The surface this nanobody covers on uroporphyrinogen-III synthase from Nostocales is mostly one long loop, running from leucines and prolines into a polar turn, together with neighbouring strand and helix residues. The target sequence may represent one domain of the enzyme.

Target: MMAHIQKFVDHQKSTQSQLEQSFKHSFPQREPIKHLLIGSPKAVTSTIHYLQVIGYASVGDWSPLLPTTNSGEVMSILSRQIQTP

Starting nanobody: QWQLVESGGGLVQAGGSLRLSCTASGFTVSSYAMGWYRQTAGNEREWVAFIFPGGKTLYADSVKGRFTISRDNAKNTVYLQMNSLKPEDTAVYYCATLRTDDGDYYPYWGQGTPVTVSS

Folding the sequences together gives this model.
Amino acid sequence: MMAHIQKFVDHQKSTQSQLEQSFKHSFPQREPIKHLLIGSPKAVTSTIHYLQVIGYASVGDWSPLLPTTNSGEVMSILSRQIQTP
Amino acid sequence: QWQLVESGGGLVQAGGSLRLSCTASGFTVSSYAMGWYRQTAGNEREWVAFIFPGGKTLYADSVKGRFTISRDNAKNTVYLQMNSLKPEDTAVYYCATLRTDDGDYYPYWGQGTPVTVSS
């Protein structure tokens, strides 16, 4: 009886994974950030306006004022994607 | 699971009065700060009045002295009493609260009730 040699099917890691990592290293990564502004209605609104004046975010990018569980306190929320090194 | 249902909107003449209701289910209104907001066509929603768990209230300057926010804990309902109505009070009125879920904060809105104030 002759013995048959079975072929091995090697699991090779895909070169696609290596290329994907190389492409990611060639482009800046973007990360999510949430901003919560918490305070009185006047303080939150004034800060949102100031951030528009300096060019960080438009007033319309912020959520409407939302009351927190703390009496007299409101918040507004802004979510962005930012570039990191 | 959470639901906010506004009612009581309609057509009213300037100088008239209207009471809006917001009935909540899935949570207890006295445990959360509750708010009324309004939106006119082409504009963003603006806050009108807030009521906090301890009963403190806040009003936008444009409605102070004319509008009153209150709640009835037995009915799990928040009210907005609107007196001395003006044509500029015409808007869709929304009830809302701040919801937290998995450490995130977001507004939870009702469907809105339209109010028209004719001159």

Numbering is sequential along each chain and follows no antibody scheme. The binder's CDR2 covers the target's P67 and N70–E73 turn, its framework meets P41, P64 and L65, and its CDR3 reaches K34, L36, L66 and M75.

All structures and binding effects here are computed estimates that only experiments could confirm. Each design mutates the binder and is compared with the parent sequence, meaning the best one so far.

## Design 1: L98→I and D104→S

With L98→I and D104→S in CDR3, the design scores below the parent sequence. L98 originally rests against the target's L66 and M75, while D104 forms a salt bridge with the target's K34. Serine cannot supply that charge, but the variant has no reliable pose and neither mutation can be singled out.

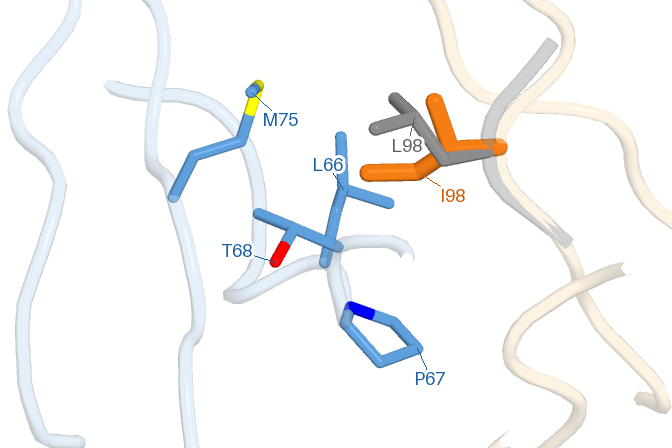
L98→I is overlaid on the earlier pose near target L66, P67 and M75, with the old side chain gray, the new one orange and target residues blue. In every panel, a dashed line is a polar contact in that particular model; the description keeps to bonds found in a majority of the models.

## Design 2: A33→L

The CDR1 mutation A33→L scores below the parent sequence. Alanine's methyl group lies against the target's P67. Leucine may be too bulky for that space, though the model cannot place this variant with confidence.

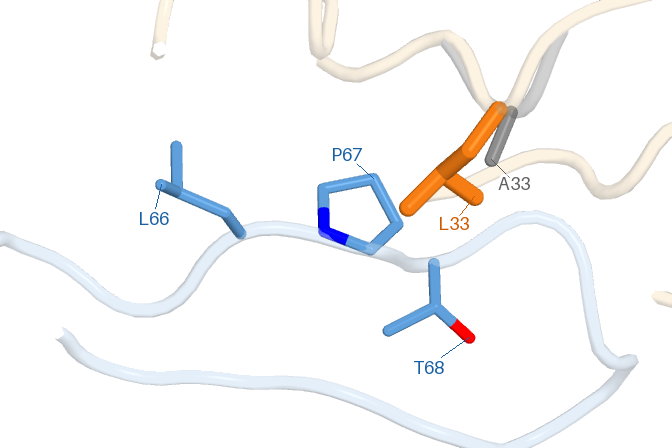
A33→L is laid onto the earlier pose beside target L66, P67 and T68.

## Design 3: F52→L

F52→L in CDR2 puts the design below the parent sequence. The phenylalanine spans the target's P67 and N70–E73 turn. No dependable pose emerges for leucine, which plausibly covers less of the turn than a flat ring does.

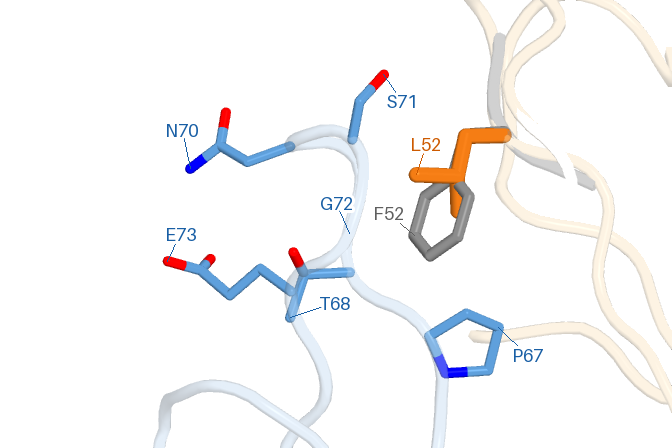
F52→L is superimposed on the earlier pose near target P67 and N70–E73.

## Design 4: A33→T

A design carrying A33→T scores below the parent sequence. Its placement is uncertain, but threonine adds a branch and a hydroxyl where alanine meets the target's P67. Together with the leucine result, this suggests little room to spare.

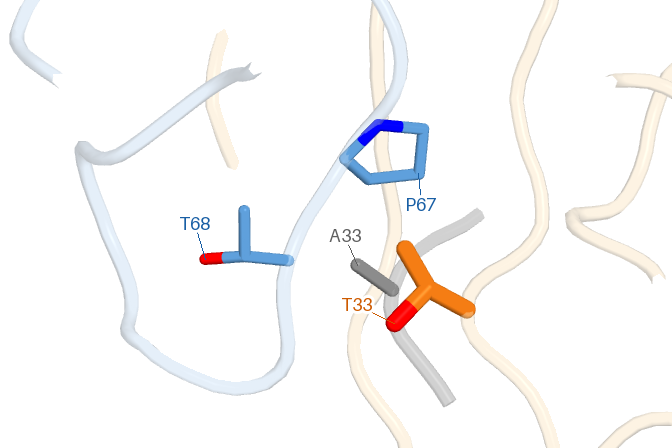
A33→T appears beside target P67 and T68.

## Design 5: L98→V

L98→V scores far above the parent sequence and is carried forward. Leucine touches the target's L66 and M75, whereas valine touches L66 and P67. A shorter hydrophobic side chain may let the target loop settle more comfortably against CDR3.

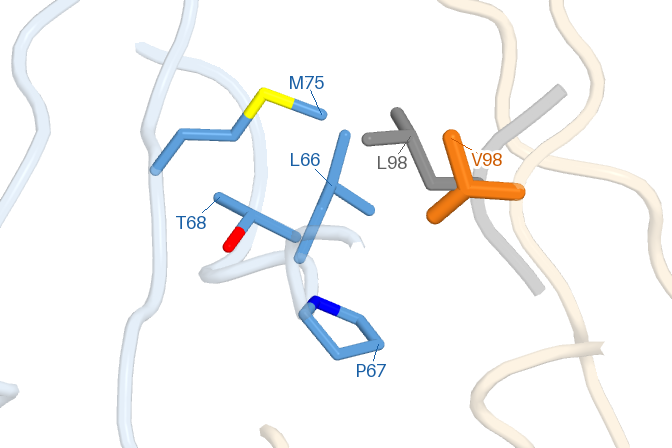
L98→V is shown with target L66, P67, T68 and M75.

## Design 6: Y105→M

Y105→M in CDR3 falls below the parent sequence, which now includes V98. Tyrosine lies across the target's L36 and M75, and methionine keeps only M75. The flexible chain seems to cover these strand residues less well than the ring.

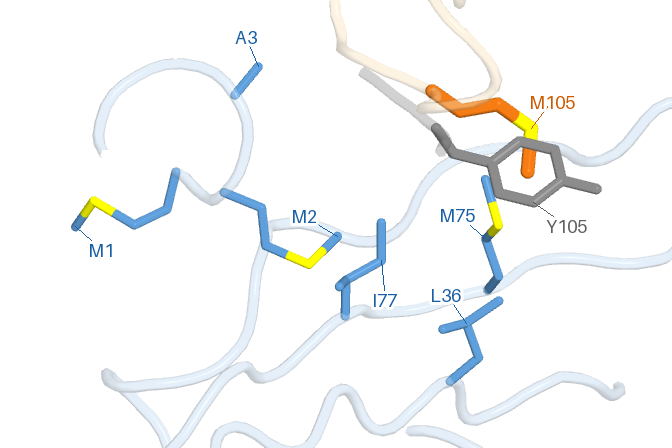
Y105→M is drawn with target residues including L36, M75 and I77.

## Design 7: A33→T and F52→Y

Combining A33→T with F52→Y gives a design that scores below the parent sequence. T33 still touches the target's P67. Y52 gains a hydrogen bond to the target's E73 backbone, but both it and the binder's K56 lose the target's G72. Threonine's earlier result makes it a suspect, although this pair does not separate the effects.

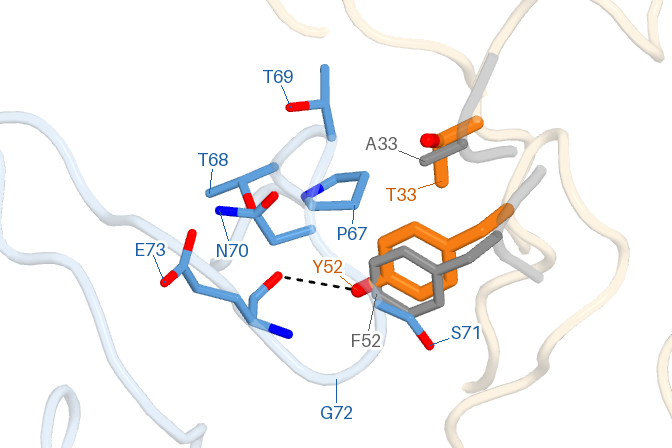
F52→Y and A33→T are shown along target P67–E73.

## Design 8: Y105→W

Y105→W lands far below the parent sequence. Tryptophan meets the same target residues as tyrosine, L36 and M75, so the contacts do not explain the drop.

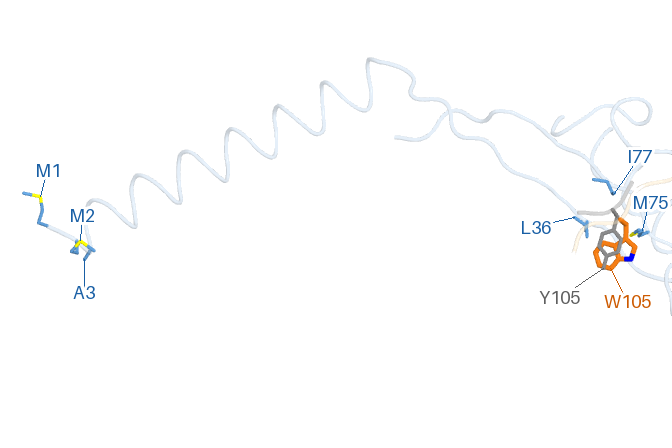
Y105→W appears with target residues including L36, M75 and I77.

## Design 9: L58→V

With L58→V in CDR2, the design scores below the parent sequence. Leucine bridges the target's P41 and G72, while valine meets P67 in a shifted pose. The binder's W47 and F52 pick up loop contacts, but its A33, W47 and F50 lose the target's P67, P41 and V74, respectively. Leucine's reach may help hold the original orientation.

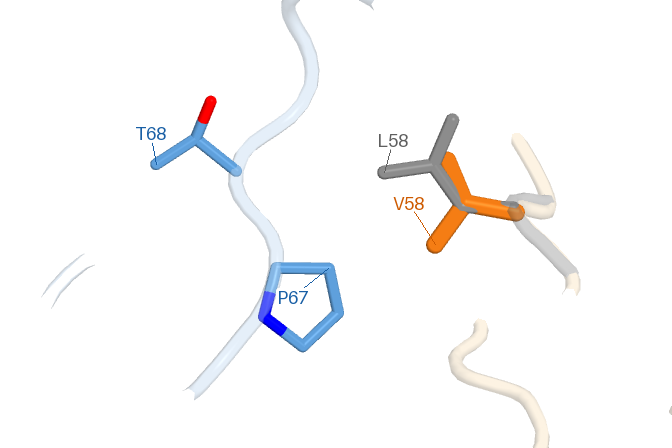
L58→V is shown near target P67 and T68, with the old binder laid onto the new pose.

## Design 10: V98→Y and Y105→M

Together, V98→Y and Y105→M score far below the parent sequence. The complex cannot be modelled reliably. Tyrosine may crowd the spot where valine meets the target's L66 and P67, adding to the cost methionine already shows alone at the target's L36 and M75.

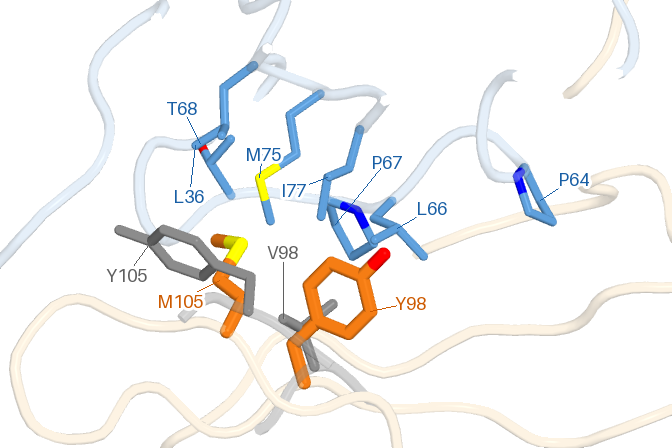
V98→Y and Y105→M are overlaid on the earlier pose near target L36, L66, P67 and M75.

## Design 11: G54→D

G54→D in CDR2 scores above the parent sequence and is kept alongside V98. Glycine has no lasting contact with the target, whereas aspartate hydrogen-bonds to its S71. This new bond at the polar turn probably accounts for the gain, even though the binder's V98 loses touch with the target's P67.

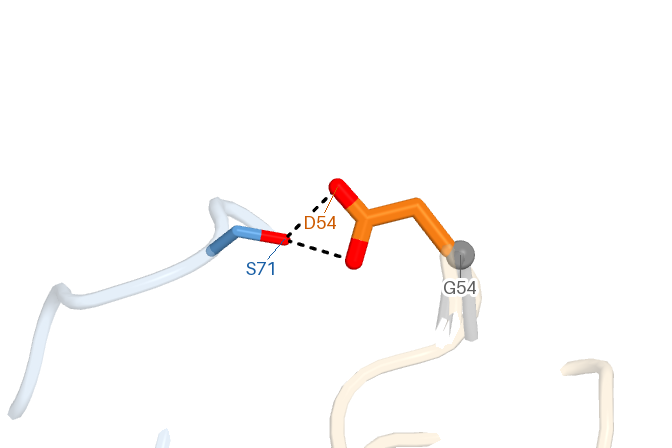
G54→D is drawn beside target S71.

## Design 12: P53→L and D104→R

The pair P53→L and D104→R drops the design far below the parent sequence. P53 only grazes the target's T69, while D104 pairs with the target's K34. Arginine would put like charges together there, a likely cause, but there is no trustworthy pose and neither mutation is tested alone.

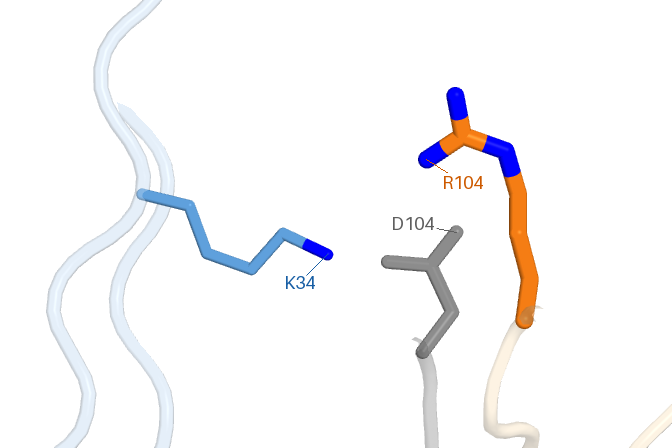
D104→R is laid onto the earlier pose beside target K34.

## Design 13: F52→Y and P53→L

The pair F52→Y and P53→L scores above the parent sequence, and both are carried forward. Y52 keeps the ring's contacts with the target's P67, N70, S71 and G72 and adds a hydrogen bond to the E73 backbone. L53 makes no steady contact where proline brushed the target's T69, and the binder's W109 gains contact with the target's P64. The hydrogen bond is a plausible contributor, but removing proline could also relax CDR2, so the credit belongs to the pair.

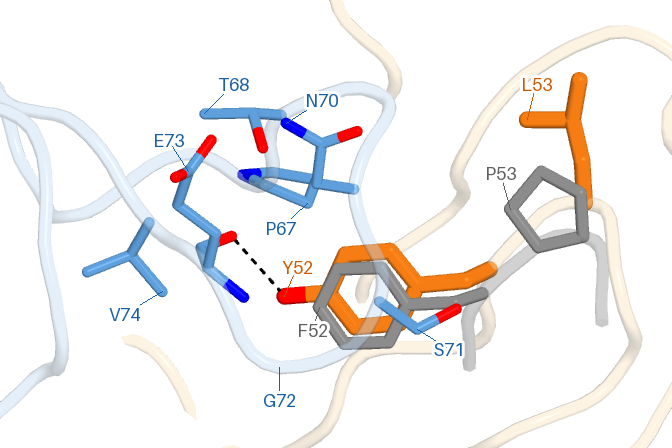
F52→Y and P53→L are shown with target P67, T68 and N70–V74.

## Design 14: L58→I

L58→I scores about level with the parent sequence, which keeps its leucine. Isoleucine retains the target's G72 but loses P41. New contacts from the binder's F50 and K56 to the target's L65 and G72, respectively, may compensate.

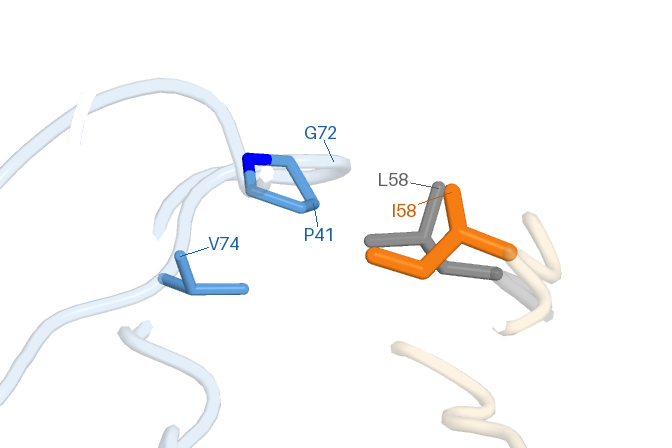
L58→I appears with target P41, G72 and V74.

## Design 15: P107→W

The CDR3 mutation P107→W comes in below the parent sequence. Proline touches the target's L66, and tryptophan reaches F8 and P64 as well. However, the pose shifts: the binder's Y105 trades the target's L36 for I77, and W109 loses the target's P64. The large ring apparently gains its contacts at its neighbours' expense.

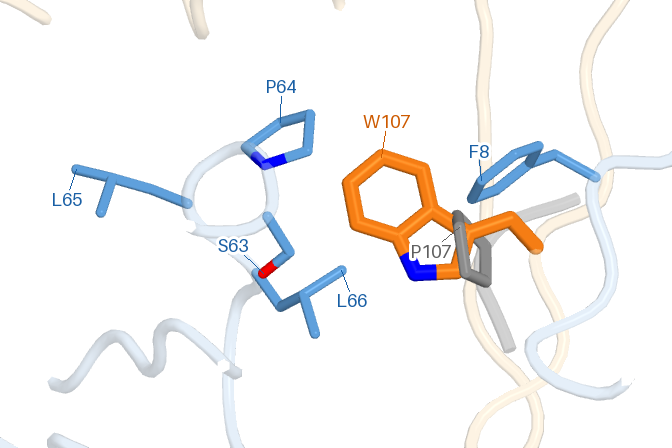
P107→W is shown near target F8, P64 and L66, with the old binder laid onto the new pose.

## Design 16: L58→E

L58→E scores below the parent sequence. Glutamate keeps the target's G72 and loses P41, as isoleucine does, but with no gains elsewhere. A charged group is probably a poor match for this nonpolar spot.

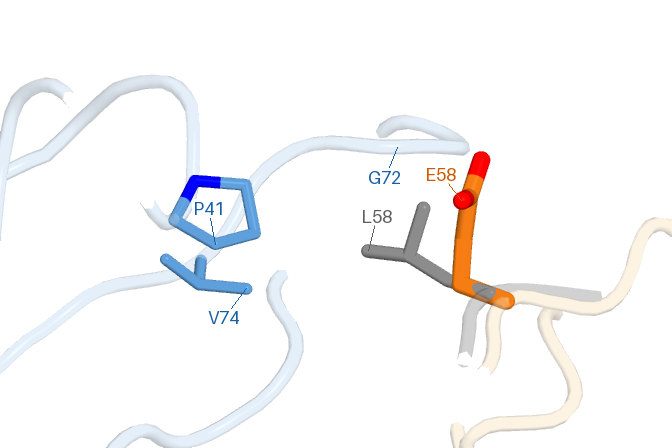
L58→E is drawn with target P41, G72 and V74.

## What the predictions favor

The best overall is design 13, which carries F52→Y, P53→L, G54→D and L98→V. It scores far above the starting nanobody, and its interface is predicted with confidence.

Final sequence: QWQLVESGGGLVQAGGSLRLSCTASGFTVSSYAMGWYRQTAGNEREWVAFIYLDGKTLYADSVKGRFTISRDNAKNTVYLQMNSLKPEDTAVYYCATVRTDDGDYYPYWGQGTPVTVSS

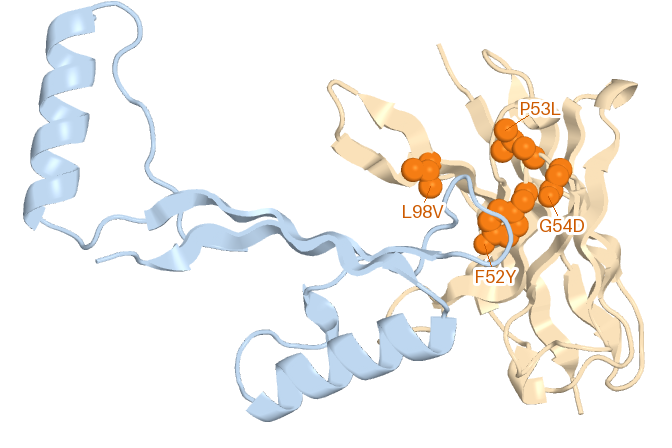
The final complex shows the target in pale blue and the binder in pale orange, with the mutated side chains Y52, L53, D54 and V98 as orange spheres.

Around the target's L66 and P67, the predictions favor compact, nonpolar binder residues: A33, V98 and P107. The binder's Y37, W47, F50 and W109 form an aromatic surface against the same loop, with Y37 hydrogen-bonding to the target's L65 backbone, although no design tests these positions.

At the target's polar turn, predicted binding benefits from an aromatic ring and hydrogen bonds. The binder's Y52, favored in company with L53, bonds to the target's E73 backbone, and D54 bonds to the target's S71. Elsewhere, the models prefer leucine or isoleucine at binder position 58, tyrosine at 105 over the target's L36 and M75, and aspartate at 104 opposite the target's K34, though that last preference rests on paired mutations.

The predictions argue against extra bulk at binder positions 33, 98 and 107, losing the ring at 52, a shorter or charged side chain at 58, methionine or tryptophan at 105, and probably removing or reversing the charge at 104.